# Shaping a minibinder for a mycobacterial thioesterase domain

The starting design is a 93-residue minibinder that lays its sheet across a helix of the target, a thioesterase domain-containing protein from Mycobacterium simiae.

Target: MGRLGTGEAMNDETDADGVKKFVEKCQVYFDDLDAFGMFYHGRYLALIDRAFFACVWRLGFTPGHEDLHQVVRETNLVFIEPIRQIGDVDVIFWASRVGRSSALFDFVVKSAAGEHVRGSRSVIKFDPATGRSKPWGEKIRAVFDPGSDDPKQ

Starting design: GVVLVREKAFEEWVPDADGRLVRVTVYQLFASFDDDDDDDDVLDEAFDVFREALRRHGVDDLSPVNFIFSFGNFSDDGDTDFAFLQVAVLRRQ

Predicted structure:
């Protein structure tokens, strides 16, 4: 039967501080665990970005949306327990800061076995036509707004 | 220099602005470079390497695609740096 009646509500949540956290279920495939010249830890960037695209597409950022033209300035990862098996993992995202053209996203990767990775990344919206940063649109601010503890906002 | 070391592709079905499902091909590109290279030169070279790889797949313009470009050092042995680009390209049926 699976979880037919528990989709969106069981995945995404708002924590006690009003921070909206988005949960994306991803599959780990056999070739995700075998490096083609890449070391084990670098594979988490691929997993995280795959989950991020799936998440923002689900939230209505259609293909080609300019807010998804991003450059990562810095990524910090804390490795807790390696993923040892193929199967489902959850990637959990939230934004701890959204500036004018920058944002800091936090994330956790976990499975039924426990937490695997915690981390953050600092991104800048990039305009490929000008080679400069560009302000975030209204939708990304509304969806990933970290700043309000007030549920009326 | 900067060398493309891995390329992976997979497909996703994504609703467009009208709610119709369109096919998107996602490319994940990894390039390696030496620890001693200048970060600014490496960044430009990595982007050029990735654009050349994308041109081989018919992707010449990044404006109509989603992309995340990452640059960093990820090494379990401390010896290898890499750049990473994820691109989602709209495909016609």
């Amino acid at each position: 039967m699976g979880r037919l009646g528990t989709g969106e509500a069981m995945n995404d949540e708002t924590d006690a501080d009003g921070v909206k956290k988005f949960v994306e279920k991803c599959q780990v495939y056999f070739d995700d665990l075998d490096a083609f010249g890449m070391f084990y830890h670098g594979r988490y960037l691929a997993l995280i970005d795959r989950a991020f695209f799936a998440c923002v597409w689900r939230l209505g950022f259609t293909p080609g949306h300019e807010d998804l033209h991003q450059v990562v300035r810095e990524t910090n990862l804390v490795f807790i327990e390696p993923i040892r098996q193929i199967g489902d993992v959850d990637v959990i995202f939230w934004a701890s800061r959204v500036g004018r053209s920058s944002a800091l996203f936090d994330f956790v990767v976990k499975s039924a076995a426990g937490e695997h990775v915690r981390g953050s990344r600092s991104v800048i919206k990039f305009d490929p036509a000008t080679g400069r940063s560009k302000p975030w649109g209204e939708k990304i601010r509304a969806v990933f707004d970290p700043g309000s503890d007030d549920p009326k906002q | 220099g900067v060398v493309l070391v891995r390329e992976k592709a997979f497909e996703e079905w994504v609703p467009d602005a009208d709610g119709r499902l369109v096919r998107v091909t996602v490319y994940q590109l990894f390039a390696s470079f030496d620890d001693d290279d200048d970060d600014d030169d490496v960044l430009d070279e990595a982007f050029d390497v990735f654009r050349e790889a994308l041109r081989r797949h018919g992707v010449d313009d990044l404006s109509p695609v989603n992309f995340i470009f990452s640059f960093g050092n990820f090494s379990d042995d401390g010896d290898t740096d890499f750049a990473f680009l994820q691109v989602a390209v709209l495909r016609r049926q």

Binder Phe67 and Phe69 pair backbone to backbone with target Leu68, Gln70 and Val72. The binder's sheet covers target Ala46, Asp49, Phe53 and Trp57, while its Lys8 forms salt bridges with target Asp31 and Asp32.

All structures and binding effects here are computed, not measured. Each mutant is compared with the parent, the best design so far.

## Mutant 1

Problem: Binder Asn66 hydrogen-bonds to target Trp57, and Phe67 rests against target His69, Phe126 and Pro128. What does N66M/F67W do?

Solution: The modelled interface deteriorates sharply. No reliable pose emerges, so contacts cannot explain why.

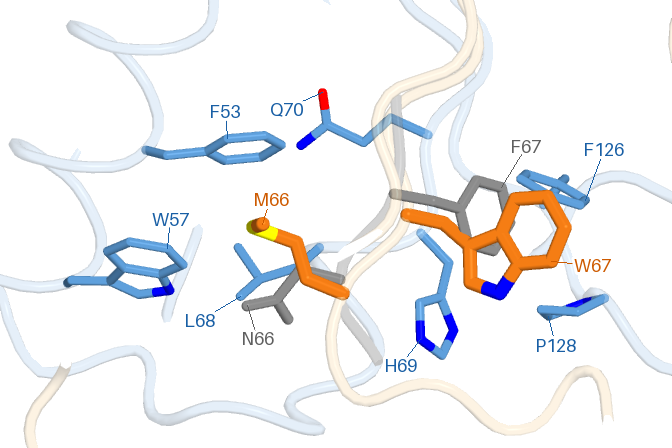
N66M/F67W near target Trp57 and Phe126, with old side chains gray, new ones orange and target residues blue. Each close-up shows one of several predicted models, with close polar atoms joined by dashes; the description keeps to bonds found in a majority of the models.

## Mutant 2

Problem: Binder Glu12 and Val14 touch target Trp57, while Phe67 meets target Phe126. How does E12I/V14K/F67A fare?

Solution: It is expected to reduce affinity greatly, and its placement is uncertain. Losing the aromatic ring may contribute, though no change is isolated.

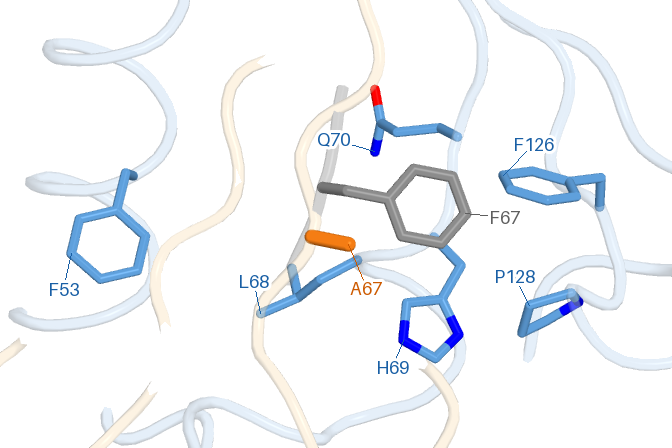
F67A beside target His69, Phe126 and Pro128.

## Mutant 3

Problem: Binder Phe74 contacts target Leu45, Thr75 and Leu77, and Ala88 faces target Phe53 and Trp57. What follows from F74M/A88W?

Solution: The modelled interface deteriorates, with no dependable pose. Tryptophan may be too bulky for the space alanine occupies.

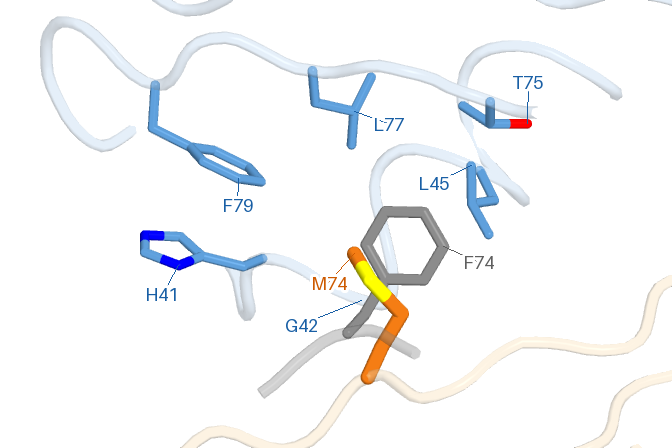
F74M near target Leu45, Thr75 and Leu77.

## Mutant 4

Problem: Binder Phe10 lies against target Arg50, while Ser75 has no lasting target contact. What about F10Q/S75N?

Solution: Predicted affinity falls steeply, and the binder cannot be placed reliably. A ring may cover arginine's flat guanidinium group better than glutamine does.

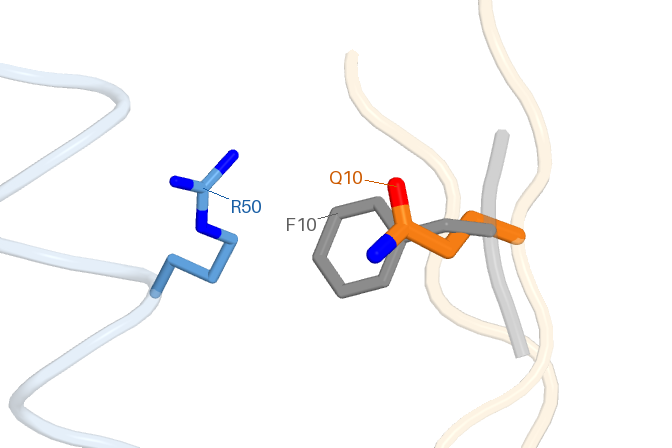
F10Q overlaid on the parent's pose beside target Arg50.

## Mutant 5

Problem: Binder Val26 grazes target Trp57, and Ala88 sits against it and target Phe53. What does V26E/A88K bring?

Solution: A large deterioration of the modelled interface, with no clear pose. Burying charges against aromatic rings probably costs hydration without enough compensation.

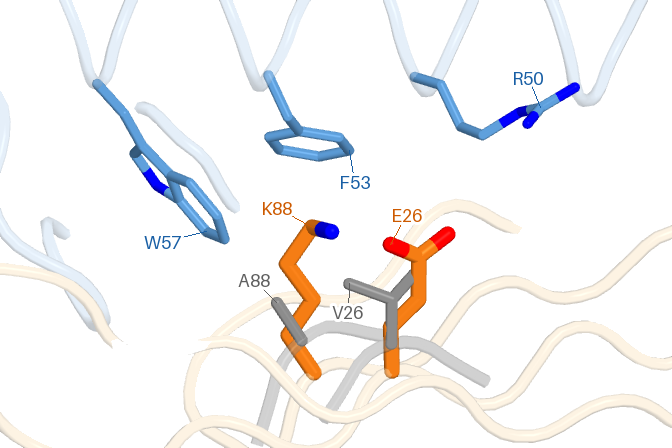
V26E/A88K near target Arg50, Phe53 and Trp57.

## Mutant 6

Problem: Binder Phe69 leans on target Val71, while binder Arg51 and Leu90 lack steady target contacts. How does R51E/F69L/L90P compare?

Solution: It is expected to enhance affinity and becomes the parent. Leu69 preserves the strand pairing and side-chain contact, Pro90 reaches target Pro63, and Glu51 stays unengaged. Binder Phe47 also meets target Phe126. The added nonpolar contact may explain the gain.

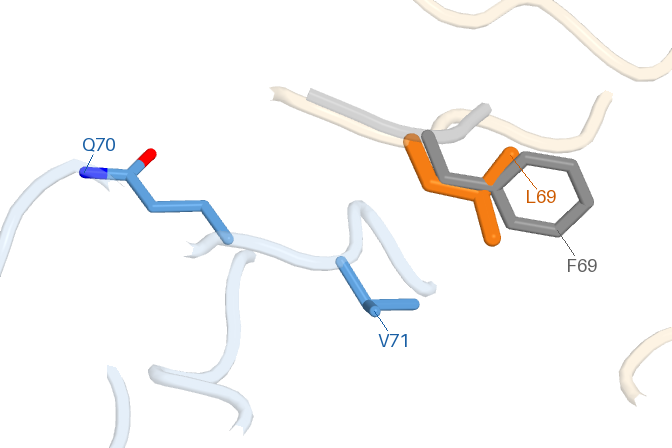
F69L beside target Gln70 and Val71.

## Mutant 7

Problem: Binder Val65 hydrogen-bonds through its backbone to target His69, which binder Phe67 also touches. What happens with V65Y/F67W?

Solution: The modelled interface improves, and both changes carry forward. The backbone bonds at both positions persist, Trp67 adds packing against target Gln70, and binder Leu43 reaches target Phe126, although binder Val14 and Val24 leave target Pro63. The larger ring may fit better, but mutant 1 suggests that any benefit depends on context.

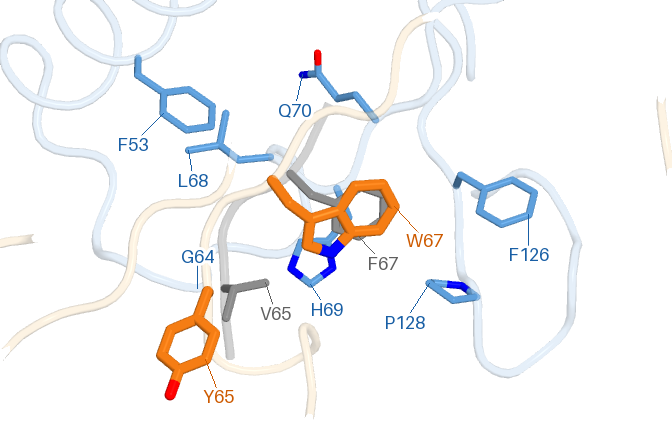
V65Y/F67W near target His69, Gln70 and Phe126.

## Mutant 8

Problem: Binder Ile68 nestles among target Asp49, Phe52, Phe53 and Gln70, and Phe10 covers target Arg50. Does F10T/I68L matter?

Solution: Yes, it is expected to reduce affinity substantially. Leu68 touches only target Phe53 and Val72, and Thr10 scarcely reaches the arginine. Isoleucine's branching may suit this site, although the lost ring could also be responsible.

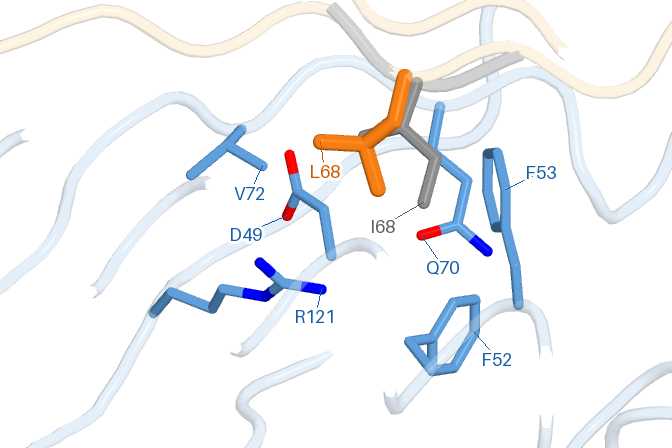
I68L among target Asp49, Phe52, Phe53 and Val72.

## Mutant 9

Problem: Binder Ser63 skims target Gly64 and His69, while Asn66 sits among target Phe53, Trp57, Pro63 and Leu68. What does S63D/N66D do?

Solution: The modelled interface deteriorates severely, leaving no trustworthy pose. The largely nonpolar pocket around binder position 66 probably disfavors a charge.

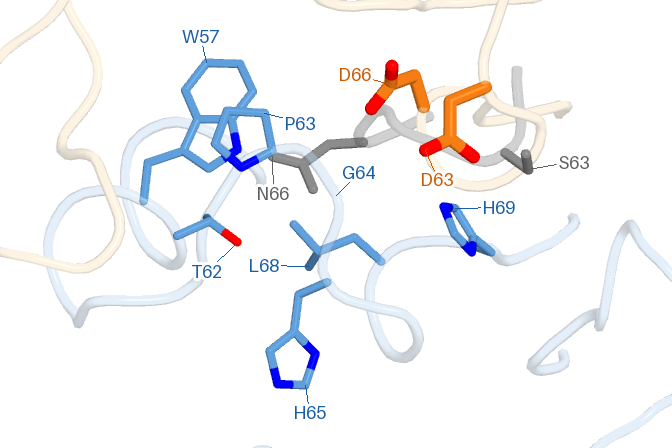
S63D/N66D near target Trp57, Pro63 and His69.

## Mutant 10

Problem: Binder Gln28 brushes target Ala46 and Arg50, Phe47 contacts target Phe126, and Phe82 now lacks a steady partner. How does Q28Y/F47L/F82L fare?

Solution: Much weaker binding is predicted. Without a credible pose, the cause remains open.

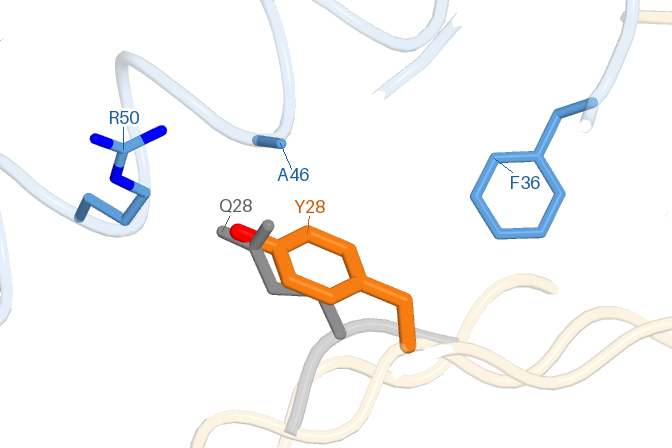
Q28Y near target Phe36, Ala46 and Arg50.

## Mutant 11

Problem: Binder Arg6 lies near target Arg43, Phe74 grazes target Gly42 and Leu45, and Phe84 covers target Leu45, Ala46 and Asp49. What comes of R6S/F74D/F84E?

Solution: Expected affinity drops sharply. Ser6 hydrogen-bonds to target Arg43, but Asp74 makes only glancing contacts and Glu84 retains only target Ala46. Lost hydrophobic cover probably outweighs any relief of repulsion.

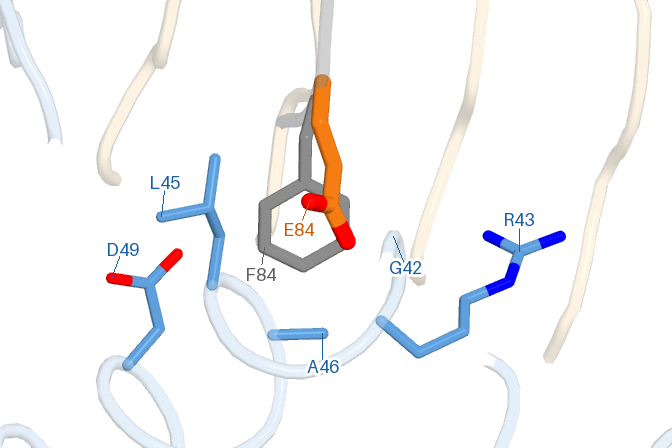
F84E beside target Leu45, Ala46 and Asp49.

## Mutant 12

Problem: Binder Phe10 meets target Arg50, and Trp67 spans target His69, Gln70, Phe126 and Pro128. What about F10V/W67F?

Solution: The modelled interface deteriorates markedly. Val10 touches target Tyr29 instead, while Phe67 keeps its backbone bonds but loses packing against target Gln70 and Phe126. Either reduction in size could be costly.

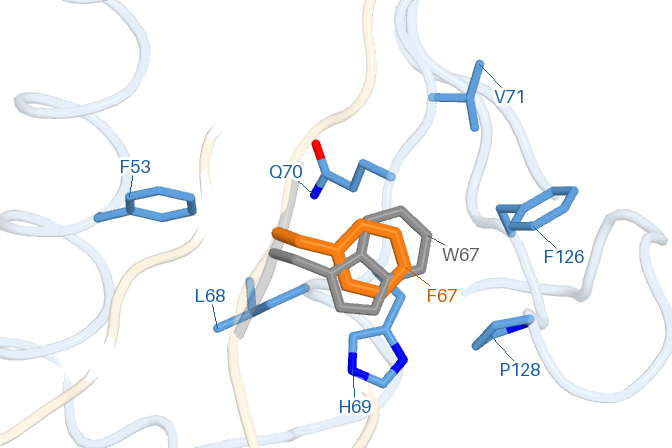
W67F near target His69, Gln70, Phe126 and Pro128.

## Mutant 13

Problem: Binder Gln28 lightly contacts target Ala46 and Arg50, and Trp67 lies against target Phe126 and its neighbors. What does Q28E/W67Q do?

Solution: It is expected to reduce affinity greatly, and no convincing pose forms. Glutamine probably cannot replace the broad indole surface.

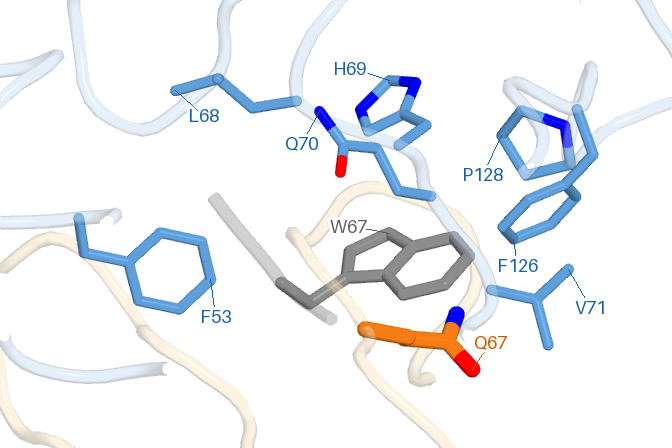
W67Q beside target His69, Phe126 and Pro128.

## Mutant 14

Problem: Binder Glu12 rests on target Trp57, and Gln28 just reaches target Arg50. How does E12T/Q28E compare?

Solution: Predicted affinity is essentially unchanged, and the parent stays. Glu28 forms a salt bridge with target Arg50 but approaches target Asp32, while Thr12 hardly touches the tryptophan. These effects may cancel. The result also points to W67Q as the main liability in mutant 13.

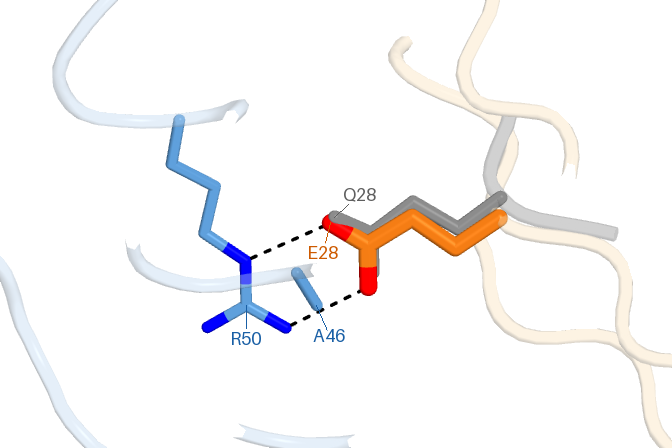
Q28E near target Ala46 and Arg50.

## Mutant 15

Problem: Binder Lys8 pairs with target Asp31 and Asp32, and Asn66 hydrogen-bonds to target Trp57. What follows from K8R/N66M?

Solution: The modelled interface improves greatly, and both changes are kept. Met66 fits against target Phe53, Trp57, Pro63 and Leu68, adding a backbone hydrogen bond to that proline. Arg8 retains the bridge to target Asp32, and binder Glu12 engages target Tyr29 and Arg50. Methionine plausibly suits the nonpolar pocket, but it also appears in mutant 1, so Arg8 or the intervening changes may matter.

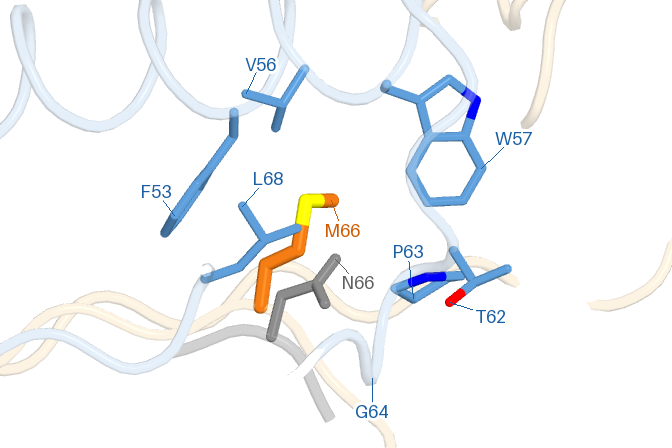
N66M among target Phe53, Trp57, Pro63 and Leu68.

## What the target wants

The best design is mutant 15, carrying K8R/R51E/V65Y/N66M/F67W/F69L/L90P, with a predicted interface far better than the starting one.

Final design: GVVLVRERAFEEWVPDADGRLVRVTVYQLFASFDDDDDDDDVLDEAFDVFEEALRRHGVDDLSPYMWILSFGNFSDDGDTDFAFLQVAVPRRQ

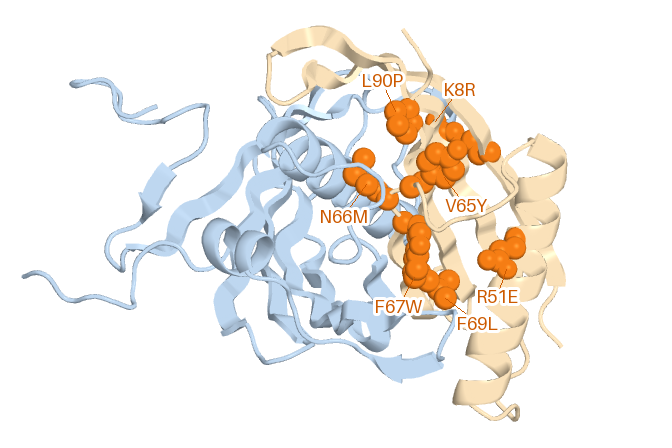
The final complex, with the target pale blue, the binder pale orange and changed side chains as orange spheres.

The predictions favor a binder strand paired with target Leu68, Gln70 and Val72 and surrounded by nonpolar side chains. On the binder, that means methionine at 66, a large aromatic at 67 and isoleucine at 68, with leucine sufficient at 69. They also favor keeping binder Phe10 and Phe84 against the target's helix, a small Ala88 with Pro90 nearby, and a positive residue at 8 facing target Asp32.

They disfavor charges at binder positions 66, 84 and 88, bulk at 88, and smaller side chains at 10 and 67. Because every mutant combines changes, each preference is an inference that may depend on its neighbors.